Scientist: A tryptophan marks one strand of this site on CutA, the bacterial divalent-cation tolerance protein. The target sequence is: MTVAAADVRIVLSTAGSREEAERIAHTLVEERLAACVNLAPGLTSIYRWQEKIESAEEVLLLIKTSARHLENLEAALKRLHSYEVPELLILRVESGSREYLDWLAGCLRPGI

The starting binder, a nanobody numbered sequentially along its chain, is: QVQLQESGGGLVQAGGSLRLSCAASGSSISDLTAGWYRQAPGKQRELVAAIKTDGNTVYANSVKGRFTISRDNAANTVYLQMNSLKPEDTAVYYCNVGPPFGHSAAGKYWGQGTQVTVSS

Predicted structure:
């Protein structure tokens, strides 16, 4: 089955530790809600909280999925993540190689 | 401002139990996600358990079925019941509470930590 790039989504999230990021990533791939999750450590998050600018080390989760899986992916992230409201930003993919997009589609849960 | 103080750590034999407490002062923590983290020597701090404002809980795979996080909002306190302890549970345990949105593990209020040592 061929998947158009417009159906592919990259979802960005963060976690406070490598262990948590790995647990979330492993579950998303196991449940076929993501084809792949890249984990990027060394992320410094700078943000405002309670009138103060704060920083912390986090791990970036770069989640590759499709538009039709987003509802279930969002529900899974909320269930799995220790953050009350985890970061969840969704990006469209303009283009990608045919072979990679076909592999991505084959990894995801069929028949939603 | 919130100040957190952990207690309940100590030395325990493998298979034993401990109950950690995290008492908060300064402000109510009822509207904040609370959690327990641990750090063994030479390792990064890792999530053990979290309890959200709606009562939902999240556990690290290594402690599921053995540890239980709970909170008593009237006492402004978070607990960690630790059963069936193993030597690999040895670490300094930290409680935290933090913002409800975004990078909530970062910039949270943290306690000073309590040592848990599990002997074989």
């Amino acid at each position: 089955m061929t998947v158009a790039a417009a159906d592919v989504r990259i979802v960005l999230s963060t976690a406070g530790s490598r262990e948590e990021a790995e647990r979330i990533a492993h579950t998303l791939v196991e449940e076929r809600l993501a084809a792949c999750v890249n984990l990027a450590p060394g992320l410094t998050s700078i943000y405002r909280w309670q009138e103060k600018i704060e920083s912390a080390e986090e791990v970036l989760l770069l989640i590759k999925t499709s538009a039709r899986h987003l509802e279930n992916l969002e529900a899974a992230l909320k269930r799995l993540h220790s953050y009350e409201v985890p970061e969840l930003l969704i990006l469209r993919v303009e283009s990608g190689s045919r072979e990679y997009l076909d592999w991505l589609a084959g990894c995801l849960r069929p028949g939603i | 401002q919130v100040q957190l103080q952990e207690s309940g750590g100590g030395l325990v034999q493998a298979g034993g139990s401990l109950r950690l407490s995290c008492a908060a002062s300064g402000s109510s923590i009822s509207d904040l996600t609370a959690g327990w983290y641990r750090q063994a020597p030479g390792k990064q701090r890792e999530l053990v358990a979290a309890i959200k404002t709606d009562g939902n809980t999240v556990y690290a795979n290594s402690v599921k079925g053995r540890f239980t996080i709970s909170r008593d909002n009237a006492a402004n306190t978070v607990y960690l019941q630790m059963n069936s302890l193993k030597p690999e549970d040895t670490a300094v345990y930290y409680c935290n509470v933090g913002p409800p949105f975004g990078h909530s593990a970062a910039g949270k209020y943290w306690g000073q930590g309590t040592q848990v040592t599990v002997s074989s």

Colleague: Every structure and effect on binding here is a computed estimate, presumably sensible but never measured.

Scientist: Take T33N+G102Y+H103L. In CDR1, T33 hydrogen-bonds to target E84. In CDR3, G102 pairs backbones with target V85, while H103 rests on target S45 and Y47 and hydrogen-bonds to E58.

Colleague: That is a large predicted loss, with no reliable placement of the binder. Leucine cannot replace histidine's hydrogen bond and tyrosine may crowd the loop, but the effects cannot be separated.

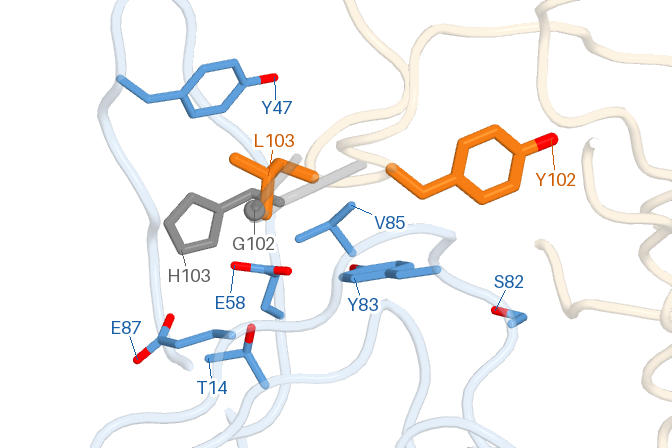
Binder edits H103L and G102Y, with old side chains gray, new ones orange, and target residues including Y47, E58 and V85 blue. Only one of the repeated predictions is pictured each time, with dashes for its possible hydrogen bonds; the text counts only contacts that most of the models share.

Scientist: What about T33K+T53Y+G98M? Both T33 and CDR2's T53 hydrogen-bond to target E84, and G98 grazes target W49.

Colleague: It is predicted to impair binding severely, leaving no dependable pose. Target E84 may prefer small hydroxyl partners to bulky ones, even a positive lysine.

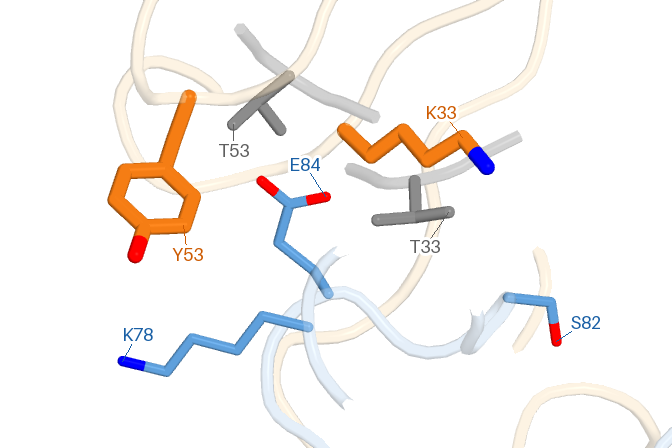
T33K and T53Y with target K78, S82 and E84.

Scientist: And K52E+Y59W, in CDR2? K52 hydrogen-bonds to the target backbone at K78 and H81, and Y59 brushes target R23.

Colleague: The predicted loss is large, and the pose is uncertain. Backbone carbonyls near a helix end probably welcome lysine, whereas glutamate cannot donate those bonds and may repel target E84.

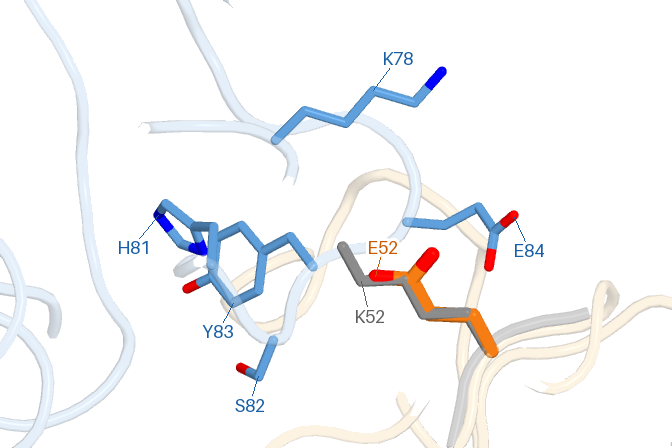
K52E laid onto the earlier pose, with target K78, H81 and E84.

Scientist: Consider T33S+P100R+F101S. T33 bonds to target E84, P100 leans on that glutamate and pairs backbones with target V85, and F101 covers that valine.

Colleague: This is predicted to improve binding and becomes the baseline, the design later edits build on. S33 keeps its bond, while R100 and S101 make only light contact. Binder N56 gains a bond to target R79's backbone, and binder L47 leaves target S82. These contacts don't clearly explain the gain.

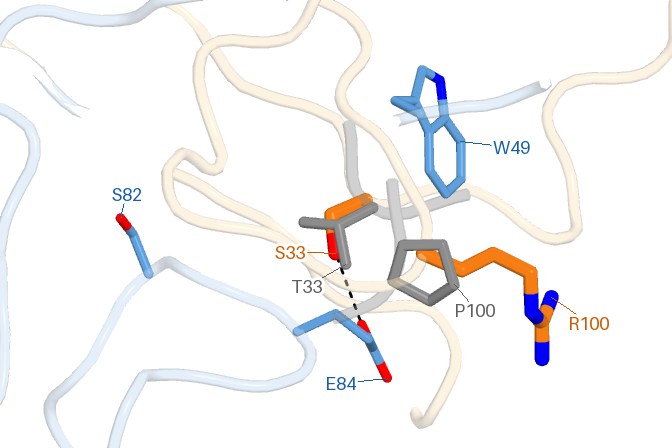
P100R and T33S with target W49, S82 and E84.

Scientist: How does G102A+A105K fare? G102 skims target Y83 and V85, and A105 sits against target S82 and Y83.

Colleague: Predicted binding is about unchanged, so the baseline stays. A102 still makes little contact, and K105 trades target S82 for G16, perhaps an even exchange.

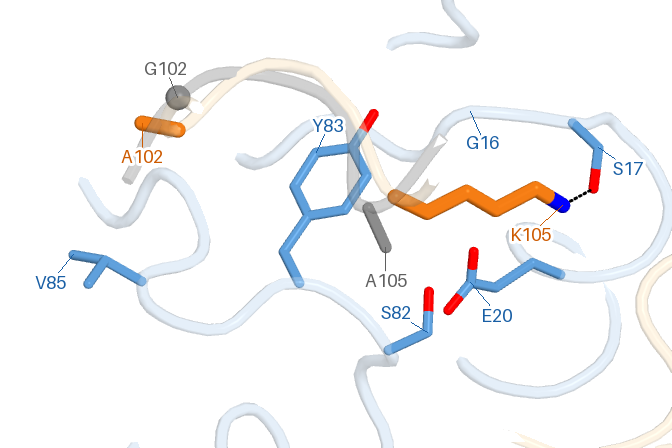
A105K and G102A with target G16, Y83 and V85.

Scientist: And G102P+S104K? Both old residues lightly touch target Y83, and G102 also grazes target V85.

Colleague: A predicted gain makes this the baseline. P102 packs against target W49, K104 meets target A56 and forms a salt bridge with E54, and binder S101 bonds to target Y47. Either charge pairing or proline's ring packing could be responsible.

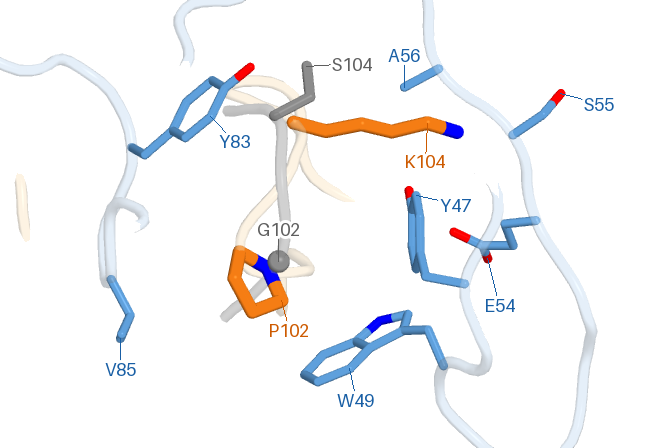
G102P and S104K with target W49, E54 and A56.

Scientist: What of T53V+V58P+P102T? T53 holds target E84 through side chain and backbone, V58 touches target S82, and P102 lies on target W49.

Colleague: It is predicted to impair binding greatly. V53 still touches target E84 but loses both hydrogen bonds, while P58 shifts to target H81 and T102 to target V85. Binder N56 and S101 also lose bonds, so the missing hydroxyl at 53 may be only part of the cause.

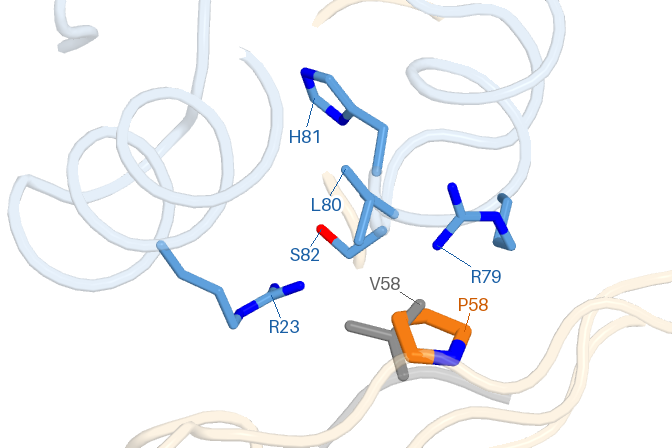
V58P with target H81 and S82.

Scientist: Take K52T+Y59E+R100N. K52 bonds to the backbone of target K78 and H81, Y59 grazes target R23, and R100 now rests on target E84.

Colleague: A heavy predicted loss follows, without a trustworthy pose. Threonine is probably too short to replace lysine, though the other edits may contribute.

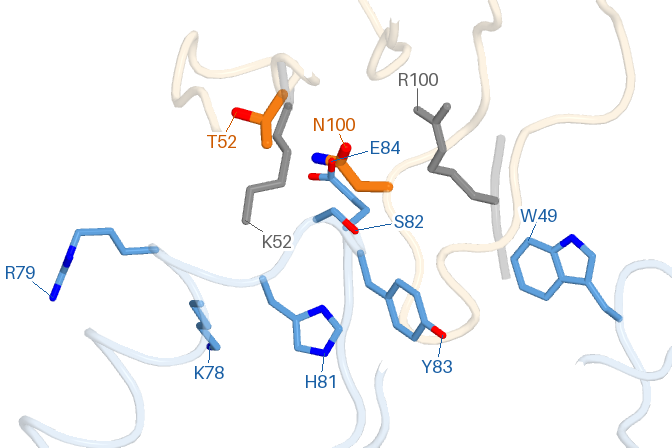
K52T and R100N laid onto the earlier pose, with target K78, H81 and E84.

Scientist: How about S101F+A105S? S101 bonds to target Y47 and touches W49, and A105 contacts target Y83.

Colleague: There is little predicted change, and the baseline holds. F101 lies against target W49 and S105 against Y83. Aromatic packing may offset the lost hydrogen bond and the packing that binder P102 and K104 give up.

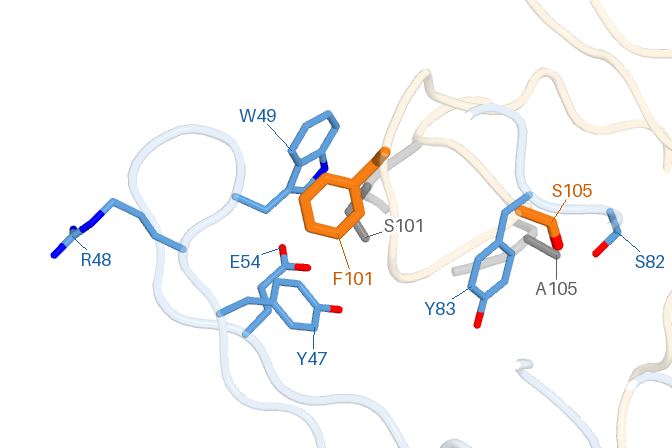
S101F and A105S with target Y47, W49 and Y83.

Scientist: And K104T+A105L? K104 pairs with target E54 and touches A56, while A105 sits on target Y83.

Colleague: The variant is predicted to impair binding sharply. T104 only brushes target Y47 and Y83, and L105 packs against target G16 and Y83. That added packing apparently cannot make up for the salt bridge.

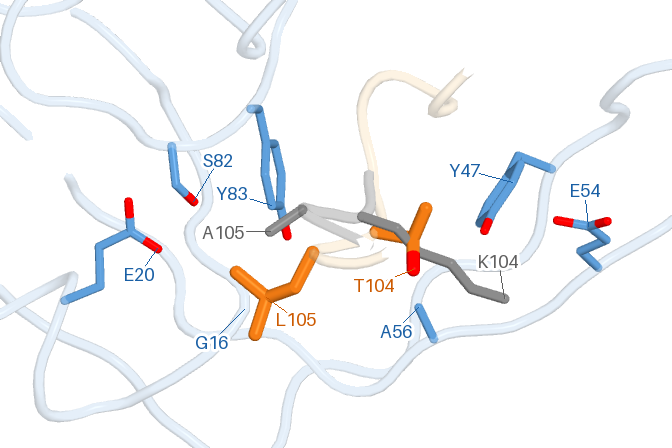
A105L and K104T with target G16, E54 and Y83.

Scientist: What does S101V+H103F do? S101 bonds to target Y47. H103 lies on that ring, bonds to target E58 and, through its backbone, to target Y83.

Colleague: It brings a large predicted loss. V101 touches target W49 and F103 target Y47, but the hydrogen bonds vanish. This patch seems to need polar groups as well as packing.

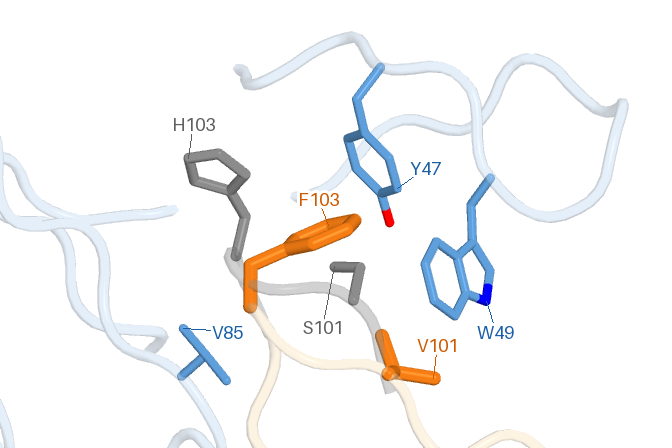
H103F and S101V with target Y47, W49 and V85, the old binder laid onto the new pose.

Scientist: Consider V58F+R100I. V58 rests on target S82, and R100 on target E84.

Colleague: The predicted loss is steep. F58 adds contact with target R23, but I100 merely grazes target W49. Binder N61 leaves target R23, and binder N56 loses its bond to target R79. Phenylalanine may displace its neighbours, and isoleucine removes a charge that probably suits the glutamate.

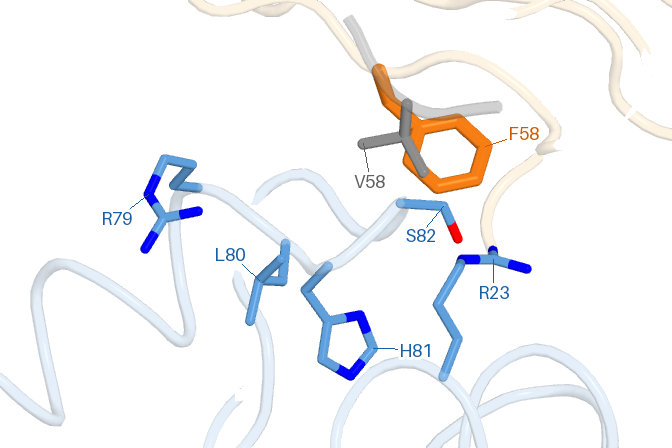
V58F with target R23, R79 and S82.

Scientist: And P99D+P102A? P99 scarcely reaches target Q50, and P102 lies on target W49.

Colleague: Together they are predicted to improve binding, giving a new baseline. D99 now packs against target W49. Binder A102 and S101 bond to target V85's backbone, and binder R100 to the backbones of target S82 and E84, although the bonds to target Y47 and Y83 go. Removing two prolines plausibly frees the loop to lie along the target's main chain.

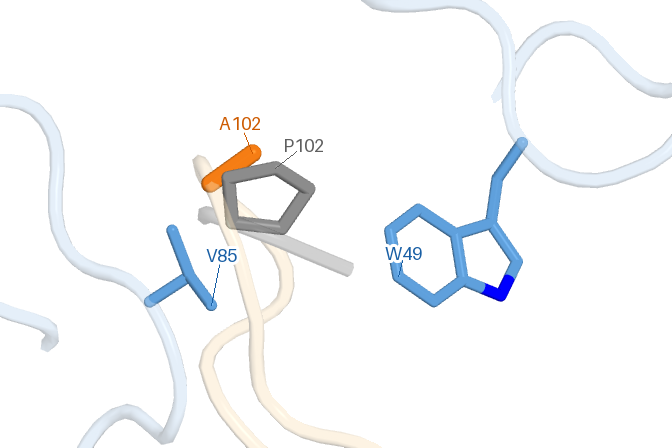
P102A with target W49 and V85.

Scientist: What about A105K alone? A105 still contacts target Y83.

Colleague: It yields a predicted gain and joins the baseline. K105 bonds to the backbones of target G16 and E57 and packs against G16 and A56. Those bonds are absent in the earlier variant with this lysine, so the remodelled loop may aim it better.

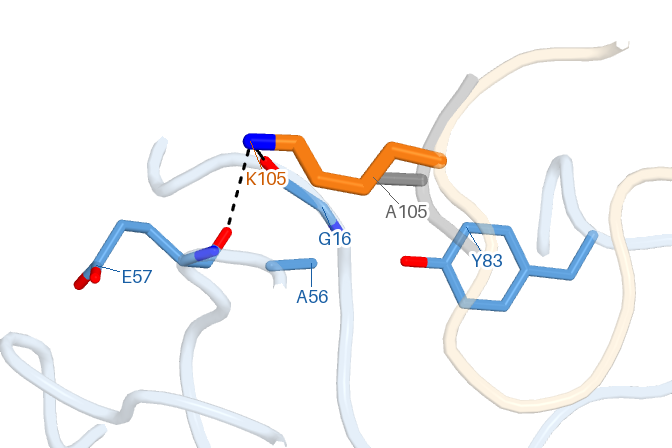
A105K with target G16, A56 and E57.

Scientist: Take R100F+A102S. R100 bonds to target S82 and E84, and A102 pairs backbones with target V85.

Colleague: This is predicted to impair binding badly, and no credible pose emerges. Phenylalanine lacks arginine's hydrogen-bond donors, a plausible cause, though serine may share the blame.

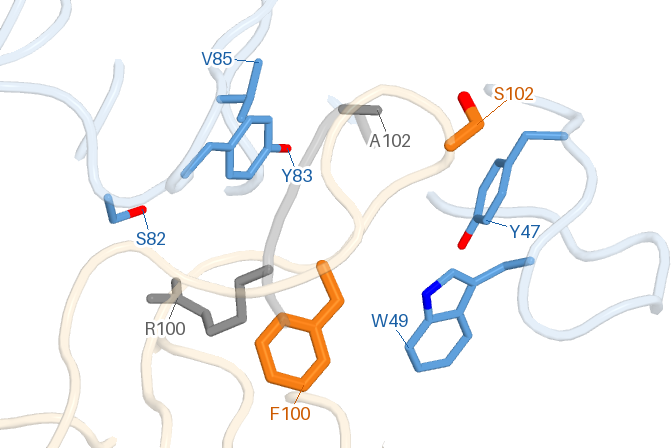
R100F and A102S with target W49, S82 and V85.

Scientist: And Y59E alone? Y59's backbone now bonds to target R23.

Colleague: Predicted binding stays about level, so the edit is not kept. E59 only brushes target R23, while binder S33 regains a bond to target E84. This tolerance suggests that the earlier loss involving Y59E owes more to K52T or R100N, although the baseline differs.

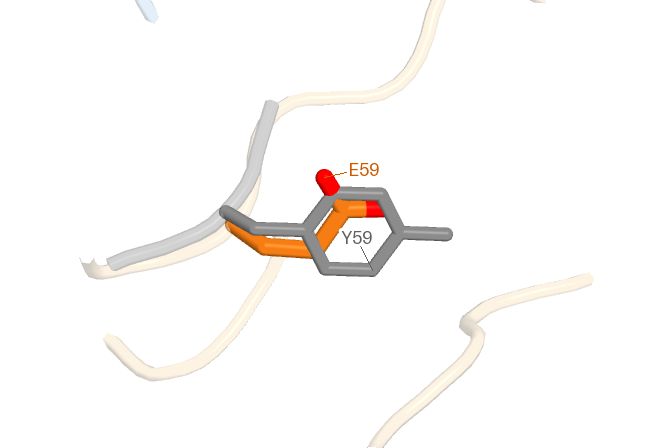
Y59E, with no target residue close enough to draw.

Scientist: How does S33D+K105R fare? S33 lightly touches target E84, and K105 bonds to the backbones of target G16 and E57.

Colleague: It gives a large predicted loss, with the pose unresolved. Aspartate may repel target E84, and arginine's broader tip may not fit where lysine's does. Neither edit is isolated.

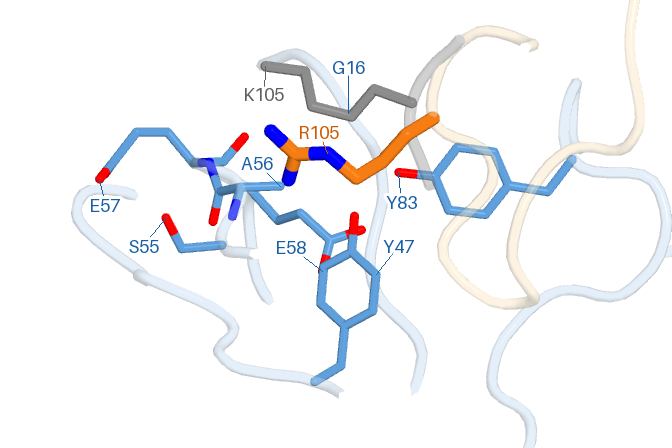
K105R laid onto the earlier pose, with target G16, A56 and E57.

Scientist: Which design is best overall?

Colleague: The baseline carrying T33S+P99D+P100R+F101S+G102A+S104K+A105K, which has a confidently modelled interface and is predicted to bind far better than the start: QVQLQESGGGLVQAGGSLRLSCAASGSSISDLSAGWYRQAPGKQRELVAAIKTDGNTVYANSVKGRFTISRDNAANTVYLQMNSLKPEDTAVYYCNVGDRSAHKKAGKYWGQGTQVTVSS

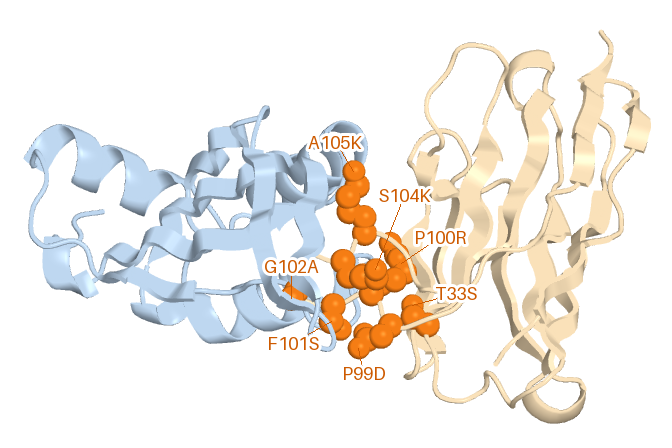
The final complex, with the target pale blue, the binder pale orange, and side chains that differ from the start as orange spheres.

Scientist: So what does this target want from a binder?

Colleague: The predictions favor hydrogen bonds to its exposed backbone, along with partners for its glutamates. In CDR2, that means lysine at 52 for the backbone of target K78 and H81, a small hydroxyl at 53 for target E84, and a compact valine at 58.

In CDR3, they favor a proline-free stretch, with D99 against target W49, R100 along target S82 and E84, and small S101 and A102 beside target V85. Binder H103 offers both a ring for target Y47 and a hydrogen bond for E58. Lysine at 104 pairs with target E54, and lysine at 105 reaches the backbone of target G16 and E57.

They disfavor acidic or bulky residues at 33, losing the lysine at 52 or 104, and hydrophobic replacements at 53, 100 and 103. Those warnings come from combined edits, so each is tentative for any single position.